The surface this nanobody covers is a stretch of strand, its adjoining loop and a neighbouring helix, where valine and leucine side chains lie among lysines and glutamates. It belongs to a glycine/betaine/sarcosine/D-proline family reductase selenoprotein B from Bacillota. All structures and outcomes here are computed predictions, not experimental measurements.

Target sequence: MRVLLFFDQTQAGAGGKERPNVELAVEKGGIGSYHMFEKYIKQEGGLVLATMYCGNGYFFDHEEEVKRKVAGLATKLKADIVLCGPCFDYPDYSRMSAILAQYIEENTDTKAVAMFSKENEEVIKQYKYSVRIIKMPRKGGTGLNESLENMSKVLKAVVEDQPKSSYESFIY

Starting nanobody: QVQLQESGGGLVQAGGSLRLSCAASGSLLDDDWTTWYRQAPGKQREWVATMIGRDIPMYASSVEGRFTLSRDNAKNTVYLQMNSLKPEDTAVYYCNLKQAGDSYWGQGTQVTVSS

Predicted starting complex, target first:
Amino acid sequence: MRVLLFFDQTQAGAGGKERPNVELAVEKGGIGSYHMFEKYIKQEGGLVLATMYCGNGYFFDHEEEVKRKVAGLATKLKADIVLCGPCFDYPDYSRMSAILAQYIEENTDTKAVAMFSKENEEVIKQYKYSVRIIKMPRKGGTGLNESLENMSKVLKAVVEDQPKSSYESFIY
Amino acid sequence: QVQLQESGGGLVQAGGSLRLSCAASGSLLDDDWTTWYRQAPGKQREWVATMIGRDIPMYASSVEGRFTLSRDNAKNTVYLQMNSLKPEDTAVYYCNLKQAGDSYWGQGTQVTVSS
């Protein structure tokens, strides 16, 4: 399966929360936090084509541009799925991830999912009926590696159009 | 080992044009990514544009509509055509090539846009 990653500036390694206005950029393959879950993606036969990222502040100031460019690249690269996340306790990042995944699902043939932790309760409540949101533990909790492995199984299941029952325990 | 040579920088008035070149010492391959970055004094390096493979360009918002990438495989060169230049485009421009899991950088070329 052909995967496109979407990160905020922190997961891309492009800055911390003090750099919310990092402009949209693209890098070949996986970058930043991808090294934490690379093995799980590869175990499910995934290839990360590219990583797109921007600052969370940049996204909300330039939302239509980011949506258009991410959806456009996913289509041009023939990505099977876009992963928006993983995101810990960071409401701006979780909201960006949910909005972007929703847009891609509504406006392209490419699948899209979000992944963020339980602390993002308002975003989960608002988006879980329109976006597949992959579970991960609270910040400082246990089971992160299991959640990343489960995420990779969800990606494959969604790309293969498996019944929702095959992965529903891994999403909110 | 691939060597990259940037050229085409210089001093230009606002509203003017320049064409930067990034010449590779070896063949450009179909799955290569070539990227232009720029860095102004006292600022972090920023992404400008990427040619994905042979024919998929992407641009930073700040340059879209003004800058155009092209690739000449016979010359193993990627070009950045910069039109409608602004003083804020003043920076050292760097070319990067990602080929076969390796990353190569040029030395940079100075672009200075005067008002």

Each trial makes replacements in the incumbent, the best design so far.

Is T50I/M58F likely to hurt the interaction? In the binder's CDR2, Thr50 grazes target Val26, while Met58 rests on target Val26 and Leu73. No, it is predicted to help, and this becomes the incumbent. Ile50 still only grazes Val26, but Phe58 reaches target Leu24, Val26, Met52, Lys69 and Leu73. The ring plausibly fills the hydrophobic space between strand and helix, though neither replacement is tested alone.

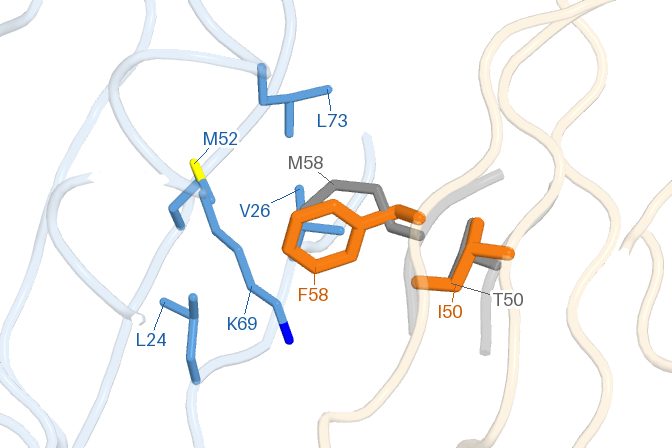
T50I/M58F beside target Leu24, Val26, Met52, Lys69 and Leu73, with old side chains gray, new ones orange and target residues blue. Dashes in these pictures mark polar contacts in a single prediction; the text counts only contacts that most of the models share.

Does D31V/K98F make a better or a worse binder? Asp31 in CDR1 has a backbone hydrogen bond with target Lys28, and Lys98 in CDR3 brushes target Glu27 and Lys28. A far worse one, by prediction. No reliable pose emerges, perhaps because two greasy side chains suit this charged patch poorly.

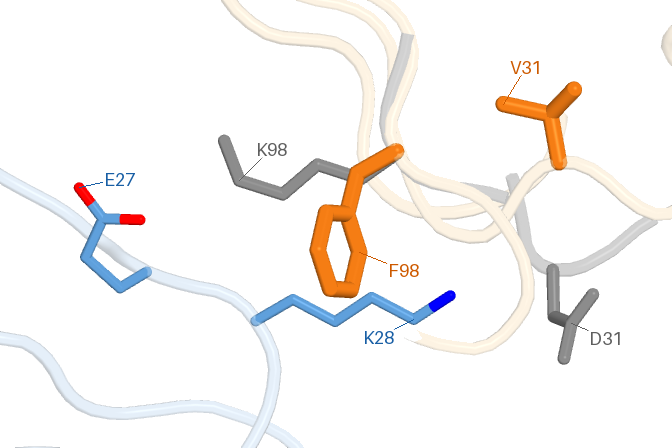
D31V/K98F overlaid on the earlier pose, near target Glu27 and Lys28.

Does binding go down after D31H/I52V? Asp31 bonds to target Lys28, and Ile52 in CDR2 lies against target Leu73. Yes, predicted binding drops sharply. There is no dependable pose to inspect, but losing the negative charge and shortening the hydrophobic side chain could both matter.

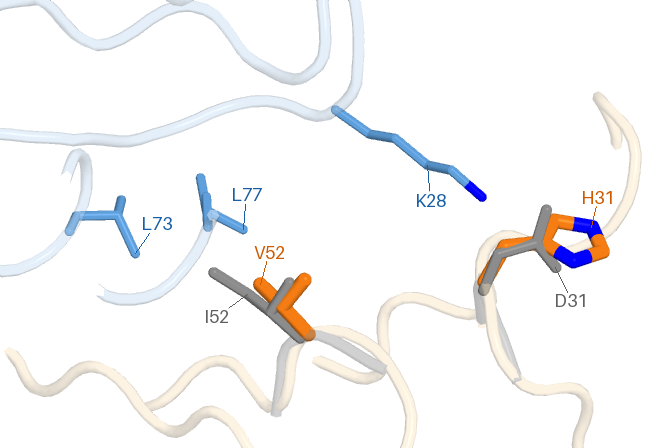
D31H/I52V overlaid on the earlier pose, near target Lys28, Leu73 and Leu77.

Would I52T/K98R be a step backward? Ile52 leans on target Leu73, while Lys98 skims target Glu27 and Lys28. Yes, modelled binding worsens greatly. Arg98 forms a salt bridge with Glu27, but Thr52 hardly reaches target Leu73 and Leu77. The new charge pair apparently cannot make up for lost hydrophobic packing.

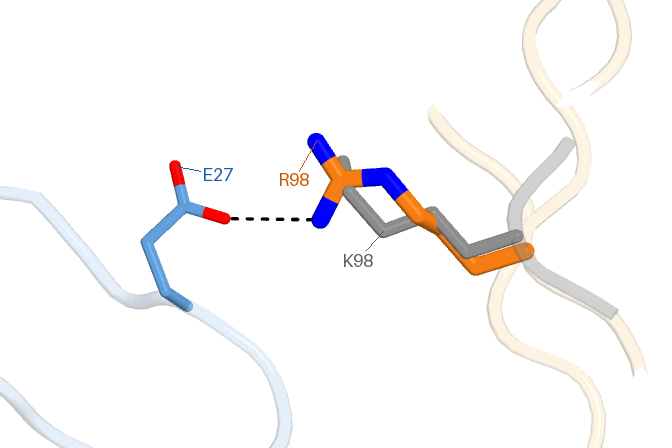
K98R beside target Glu27.

Does binding rise after D31S/D32L/K98S? Asp31 and Lys98 sit by target Lys28, while Asp32 in CDR1 has no steady partner. No, it is computed to fall steeply. The binder docks differently, with Ser31 against target Gly13 and Gly15 and neither Leu32 nor Ser98 engaged. Removing three charges may undo what oriented these loops.

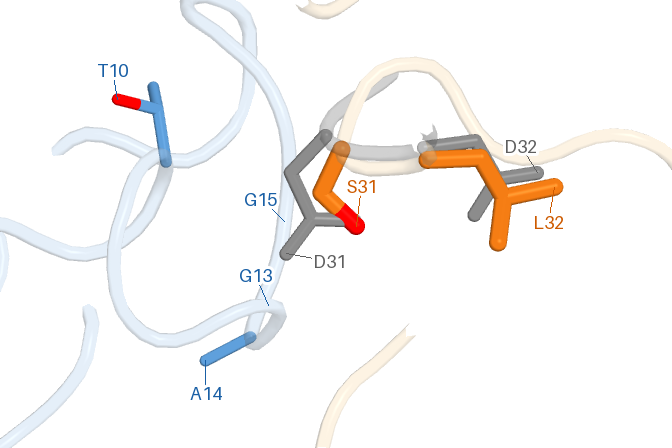
D31S/D32L near target Thr10, Gly13, Ala14 and Gly15, with the old binder overlaid.

Is D32N/F58L likely to weaken the interaction? Asp32 makes no lasting contact, whereas Phe58 spans the target's strand and helix. Yes, the prediction is weaker binding. Asn32 stays unengaged, and Leu58 keeps only target Val26 and Lys69, suggesting that leucine is too small to stand in for the ring.

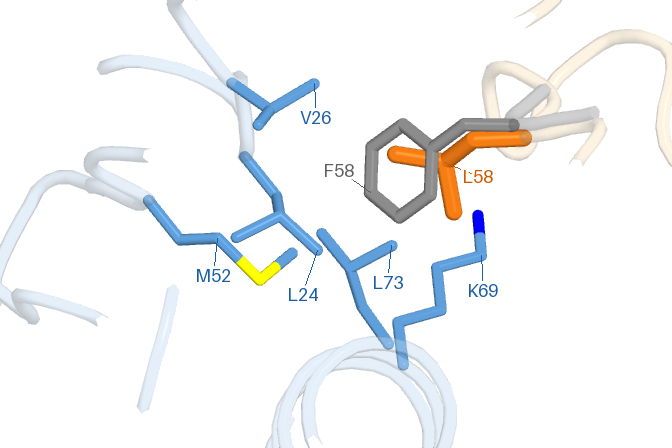
F58L among target Leu24, Val26, Met52, Lys69 and Leu73.

Is the binder better or worse with D31Y/W33F? Asp31 bonds to target Lys28, and Trp33, also in CDR1, covers target Val26, Glu27, Lys28 and Ala50. It is predicted to be much worse. In a different pose, Tyr31 grazes target Thr10, Gly15 and Gly16, and Phe33 meets target Gly32 and Ser33. Aromatic character alone seems insufficient to hold CDR1 in place.

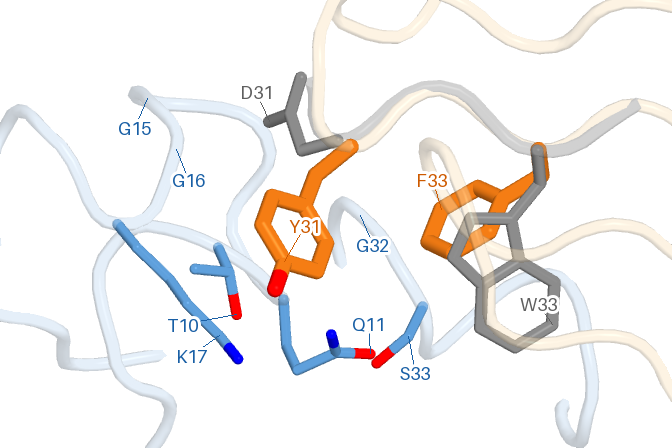
D31Y/W33F near target Thr10, Gly15, Gly16, Gly32 and Ser33, with the old binder overlaid.

Does binding decline with D31E/I56R/F58L? Asp31 holds target Lys28, Ile56 in CDR2 lies on target Lys76 and Leu77, and Phe58 bridges strand and helix. Yes, computed binding declines. The pose shifts: Glu31 scarcely reaches Lys28, Arg56 makes a backbone hydrogen bond with Lys76, and Leu58 sits on target Gly72 and Leu73. Losing the ring may again contribute.

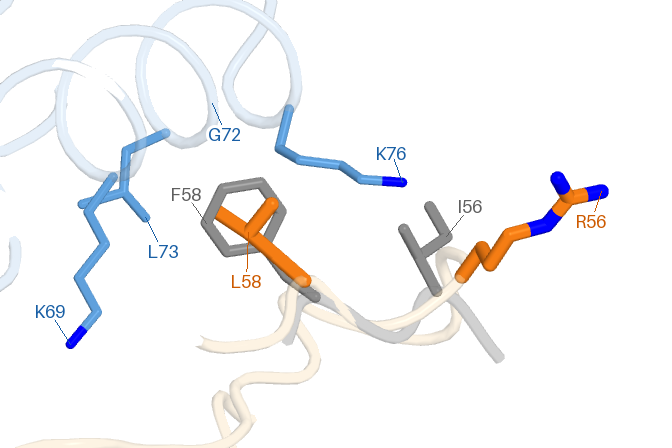
I56R/F58L near target Lys69, Gly72, Leu73 and Lys76, with the old binder overlaid.

Would W33Y/I52W/F58D set the binder back? Trp33 covers the target strand, Ile52 touches target Leu73, and Phe58 lies between strand and helix. Yes, a long way in the prediction, with no convincing pose. A carboxylate facing hydrophobic residues is probably costly, and Trp52 may crowd the helix.

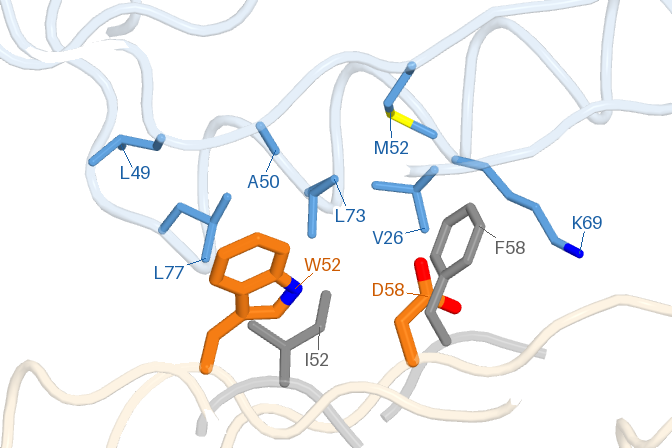
I52W/F58D near target Val26, Met52, Lys69, Leu73 and Leu77.

Does K98Y/A100D raise binding? In CDR3, Lys98 lightly touches target Glu27 and Lys28, and Ala100 has no steady contact. No, predicted binding falls a long way. Tyr98 settles against Lys28 and Asp100 finds no partner, while Trp33 trades target Val26 and Glu27 for Leu77. A positive charge near Glu27 may matter even when contact is light.

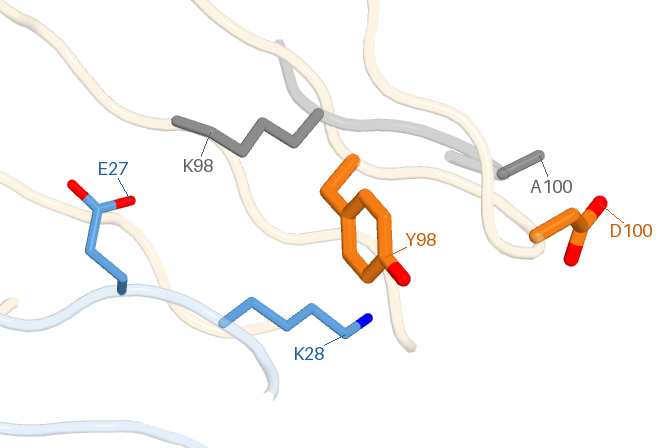
K98Y/A100D beside target Glu27 and Lys28.

Is W33Y/I50L/I56D likely to harm the interaction? Trp33 lies across the target strand, Ile50 grazes target Val26, and Ile56 meets target Lys76 and Leu77. Yes, the expected harm is severe. Without a trustworthy pose the cause is uncertain, though a smaller ring and a charge beside Leu77 could both erode packing.

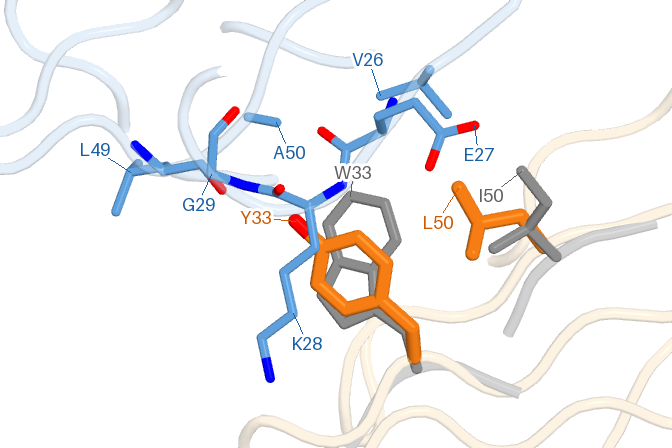
W33Y/I50L overlaid on the earlier pose, near target Val26, Glu27, Lys28 and Ala50.

Does D31N/K98Y leave a better or a worse binder? Asp31 has its backbone bond with target Lys28, and Lys98 brushes that residue and target Glu27. A far worse one, as modelled. Tyr98 rests on Lys28, but Asn31 barely reaches it. Asparagine is about the size of aspartate, so lost charge at either position is a reasonable suspect.

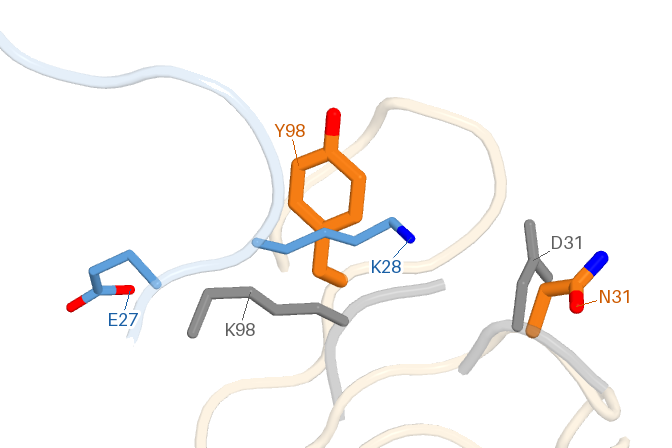
D31N/K98Y beside target Glu27 and Lys28.

Does binding go down after I52M/I56M? Ile52 contacts Leu73 on the target helix, and Ile56 contacts its Lys76 and Leu77. No, predicted binding goes up, giving a new incumbent. The binder's Met52 reaches both Leu73 and Leu77, while Met56 keeps Lys76. Flexible hydrophobic chains may fit the helix better, although contacts also change elsewhere: framework Tyr37 and Gln44 gain hydrogen bonds to target Glu27 and Arg19, and binder Tyr59 loses one to target Lys69.

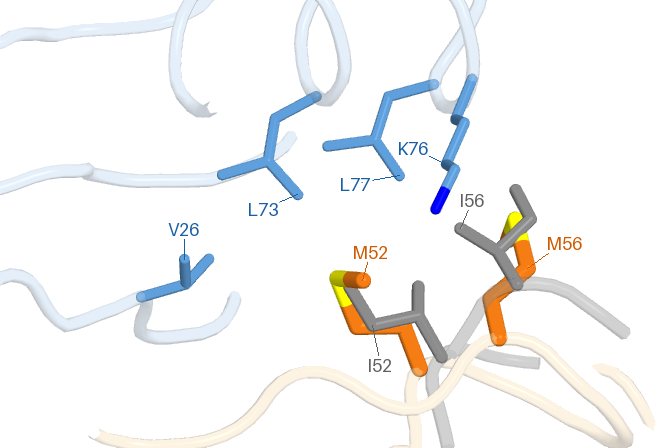
I52M/I56M beside target Val26, Leu73, Lys76 and Leu77.

Would D31N/T35D be a step backward? Asp31 still bonds to target Lys28, and Thr35 in CDR1 has no regular partner. Yes, a large one by prediction. The binder adopts another pose, with Asn31 unengaged and Asp35 in a salt bridge with target Lys69. Moving the negative charge may favor this poorer arrangement.

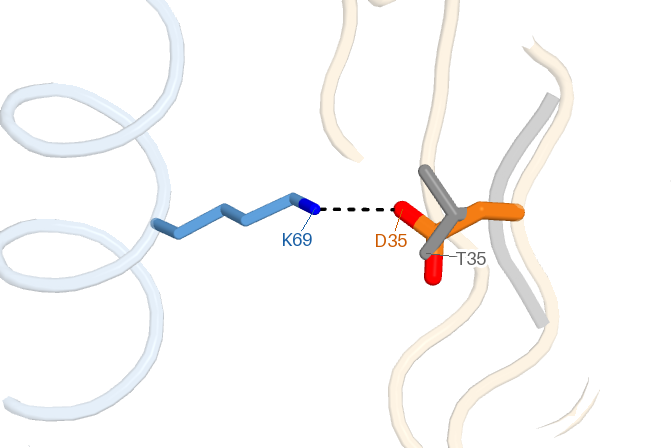
T35D beside target Lys69, with the old binder overlaid.

Does binding rise after R54P/M56L/Q99R? Met56 lies on target Lys76, while Arg54 in CDR2 and Gln99 in CDR3 lack steady contacts. Yes, computed binding rises, and this becomes the incumbent. Leu56 covers target Lys76 and Leu77, Arg99 grazes target Lys28, and Asp31 gains a salt bridge with that lysine. Pro54 stays clear of the target but might stiffen its loop; the three contributions cannot be separated.

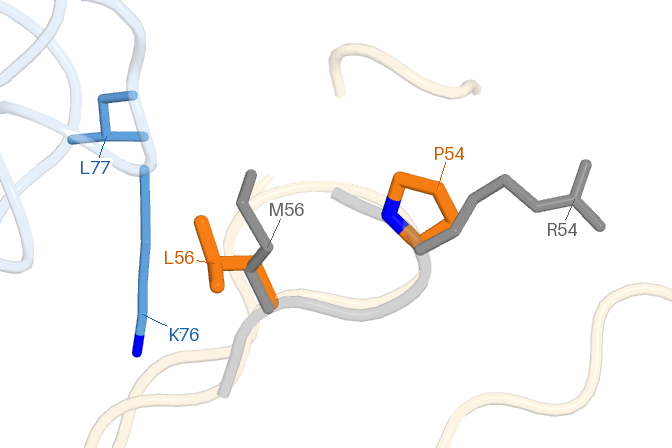
R54P/M56L near target Lys76 and Leu77.

Is I50L/R99V likely to hurt the interaction? Ile50 now presses on target Val26, and Arg99 just reaches target Lys28. Yes, it is predicted to hurt. Leu50 keeps Val26, while Val99 has no steady contact. So small a change in contacts does not clearly explain the loss.

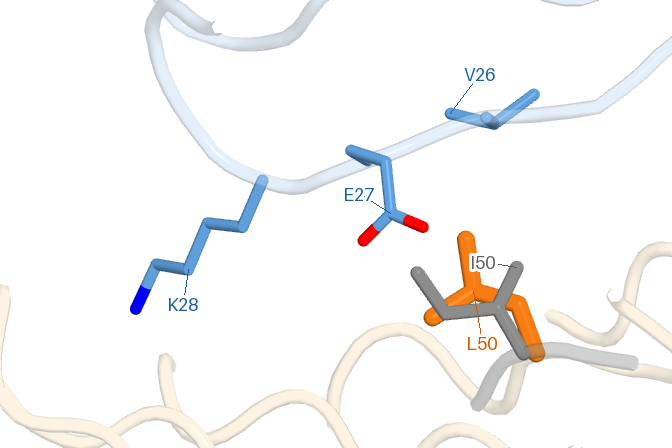
I50L beside target Val26, Glu27 and Lys28.

Does W33Q/F58V make a better or a worse binder? Trp33 covers target Glu27, Lys28, Ala50 and Leu77, and Phe58 covers target Leu24, Val26 and Lys69. A much worse one in the prediction, with no settled pose. Removing both rings probably strips out the core of the interface.

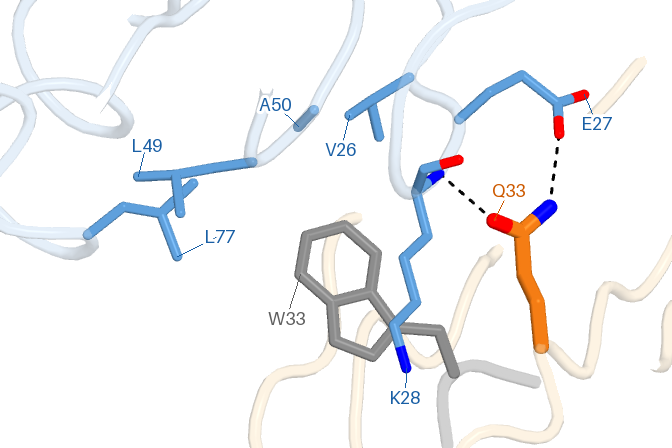
W33Q near target Val26, Glu27, Lys28, Ala50 and Leu77.

Does binding drop after D31S/F58Y? Asp31 holds target Lys28 by a backbone bond and a salt bridge, and Phe58 sits on target Leu24, Val26 and Lys69. Yes, modelled binding drops heavily. The binder relocates, with Ser31 grazing target Gly13 and Gly15, and Tyr58 against target Phe88, Pro137 to Lys139, and Leu144. The lost salt bridge, a hydroxyl unsuited to the original site, or both may be responsible.

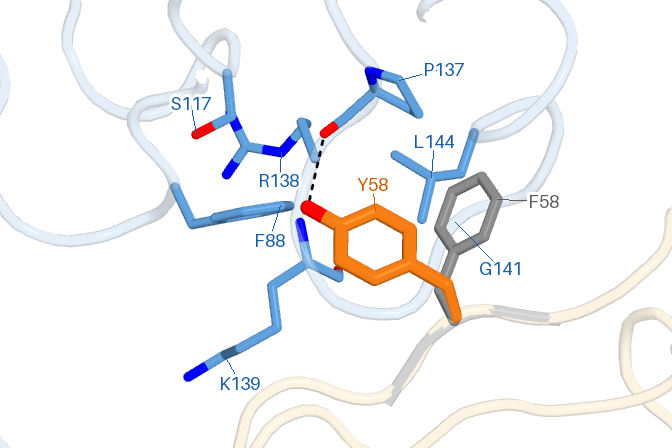
F58Y near target Phe88, Pro137, Arg138, Lys139 and Leu144, with the old binder overlaid.

The best design overall carries T50I/I52M/R54P/I56L/M58F/Q99R. It is predicted to bind far better than the start, and its interface is modelled with confidence.

Final nanobody: QVQLQESGGGLVQAGGSLRLSCAASGSLLDDDWTTWYRQAPGKQREWVAIMMGPDLPFYASSVEGRFTLSRDNAKNTVYLQMNSLKPEDTAVYYCNLKRAGDSYWGQGTQVTVSS

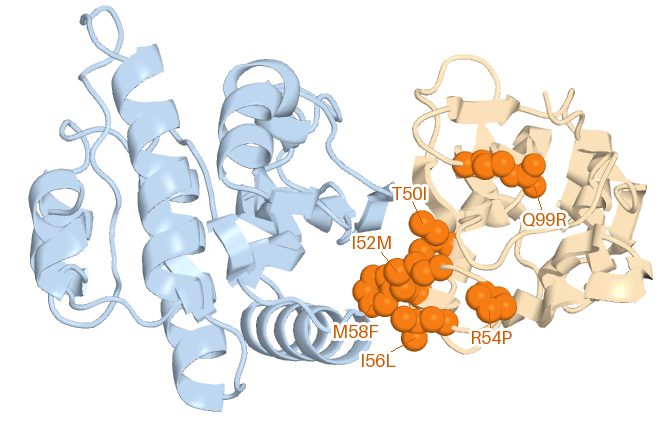
The final complex, with the target pale blue, the binder pale orange and side chains that differ from the start as orange spheres.

The predictions favor a hydrophobic centre with matched charges at its edge. On the binder, that means Trp33 and Phe58 spanning strand and helix, Ile50 over target Val26, and nonpolar chains such as Met52 and Leu56 along target Leu73, Lys76 and Leu77. Binder Asp31 and Lys98 pair with target Lys28 and Glu27, respectively. The unchanged framework completes the interface, with Trp47 on target Ala25 and Val26, and polar contacts from Tyr37, Gln44, Ser61, Ser62 and Glu64.

They disfavor shrinking either central ring, putting polar side chains at binder positions 52, 56 or 58, and replacing Asp31 or Lys98, though these changes are only ever tested in combination. A new salt bridge is not enough to improve a prediction here when existing packing or the pose is lost along with it.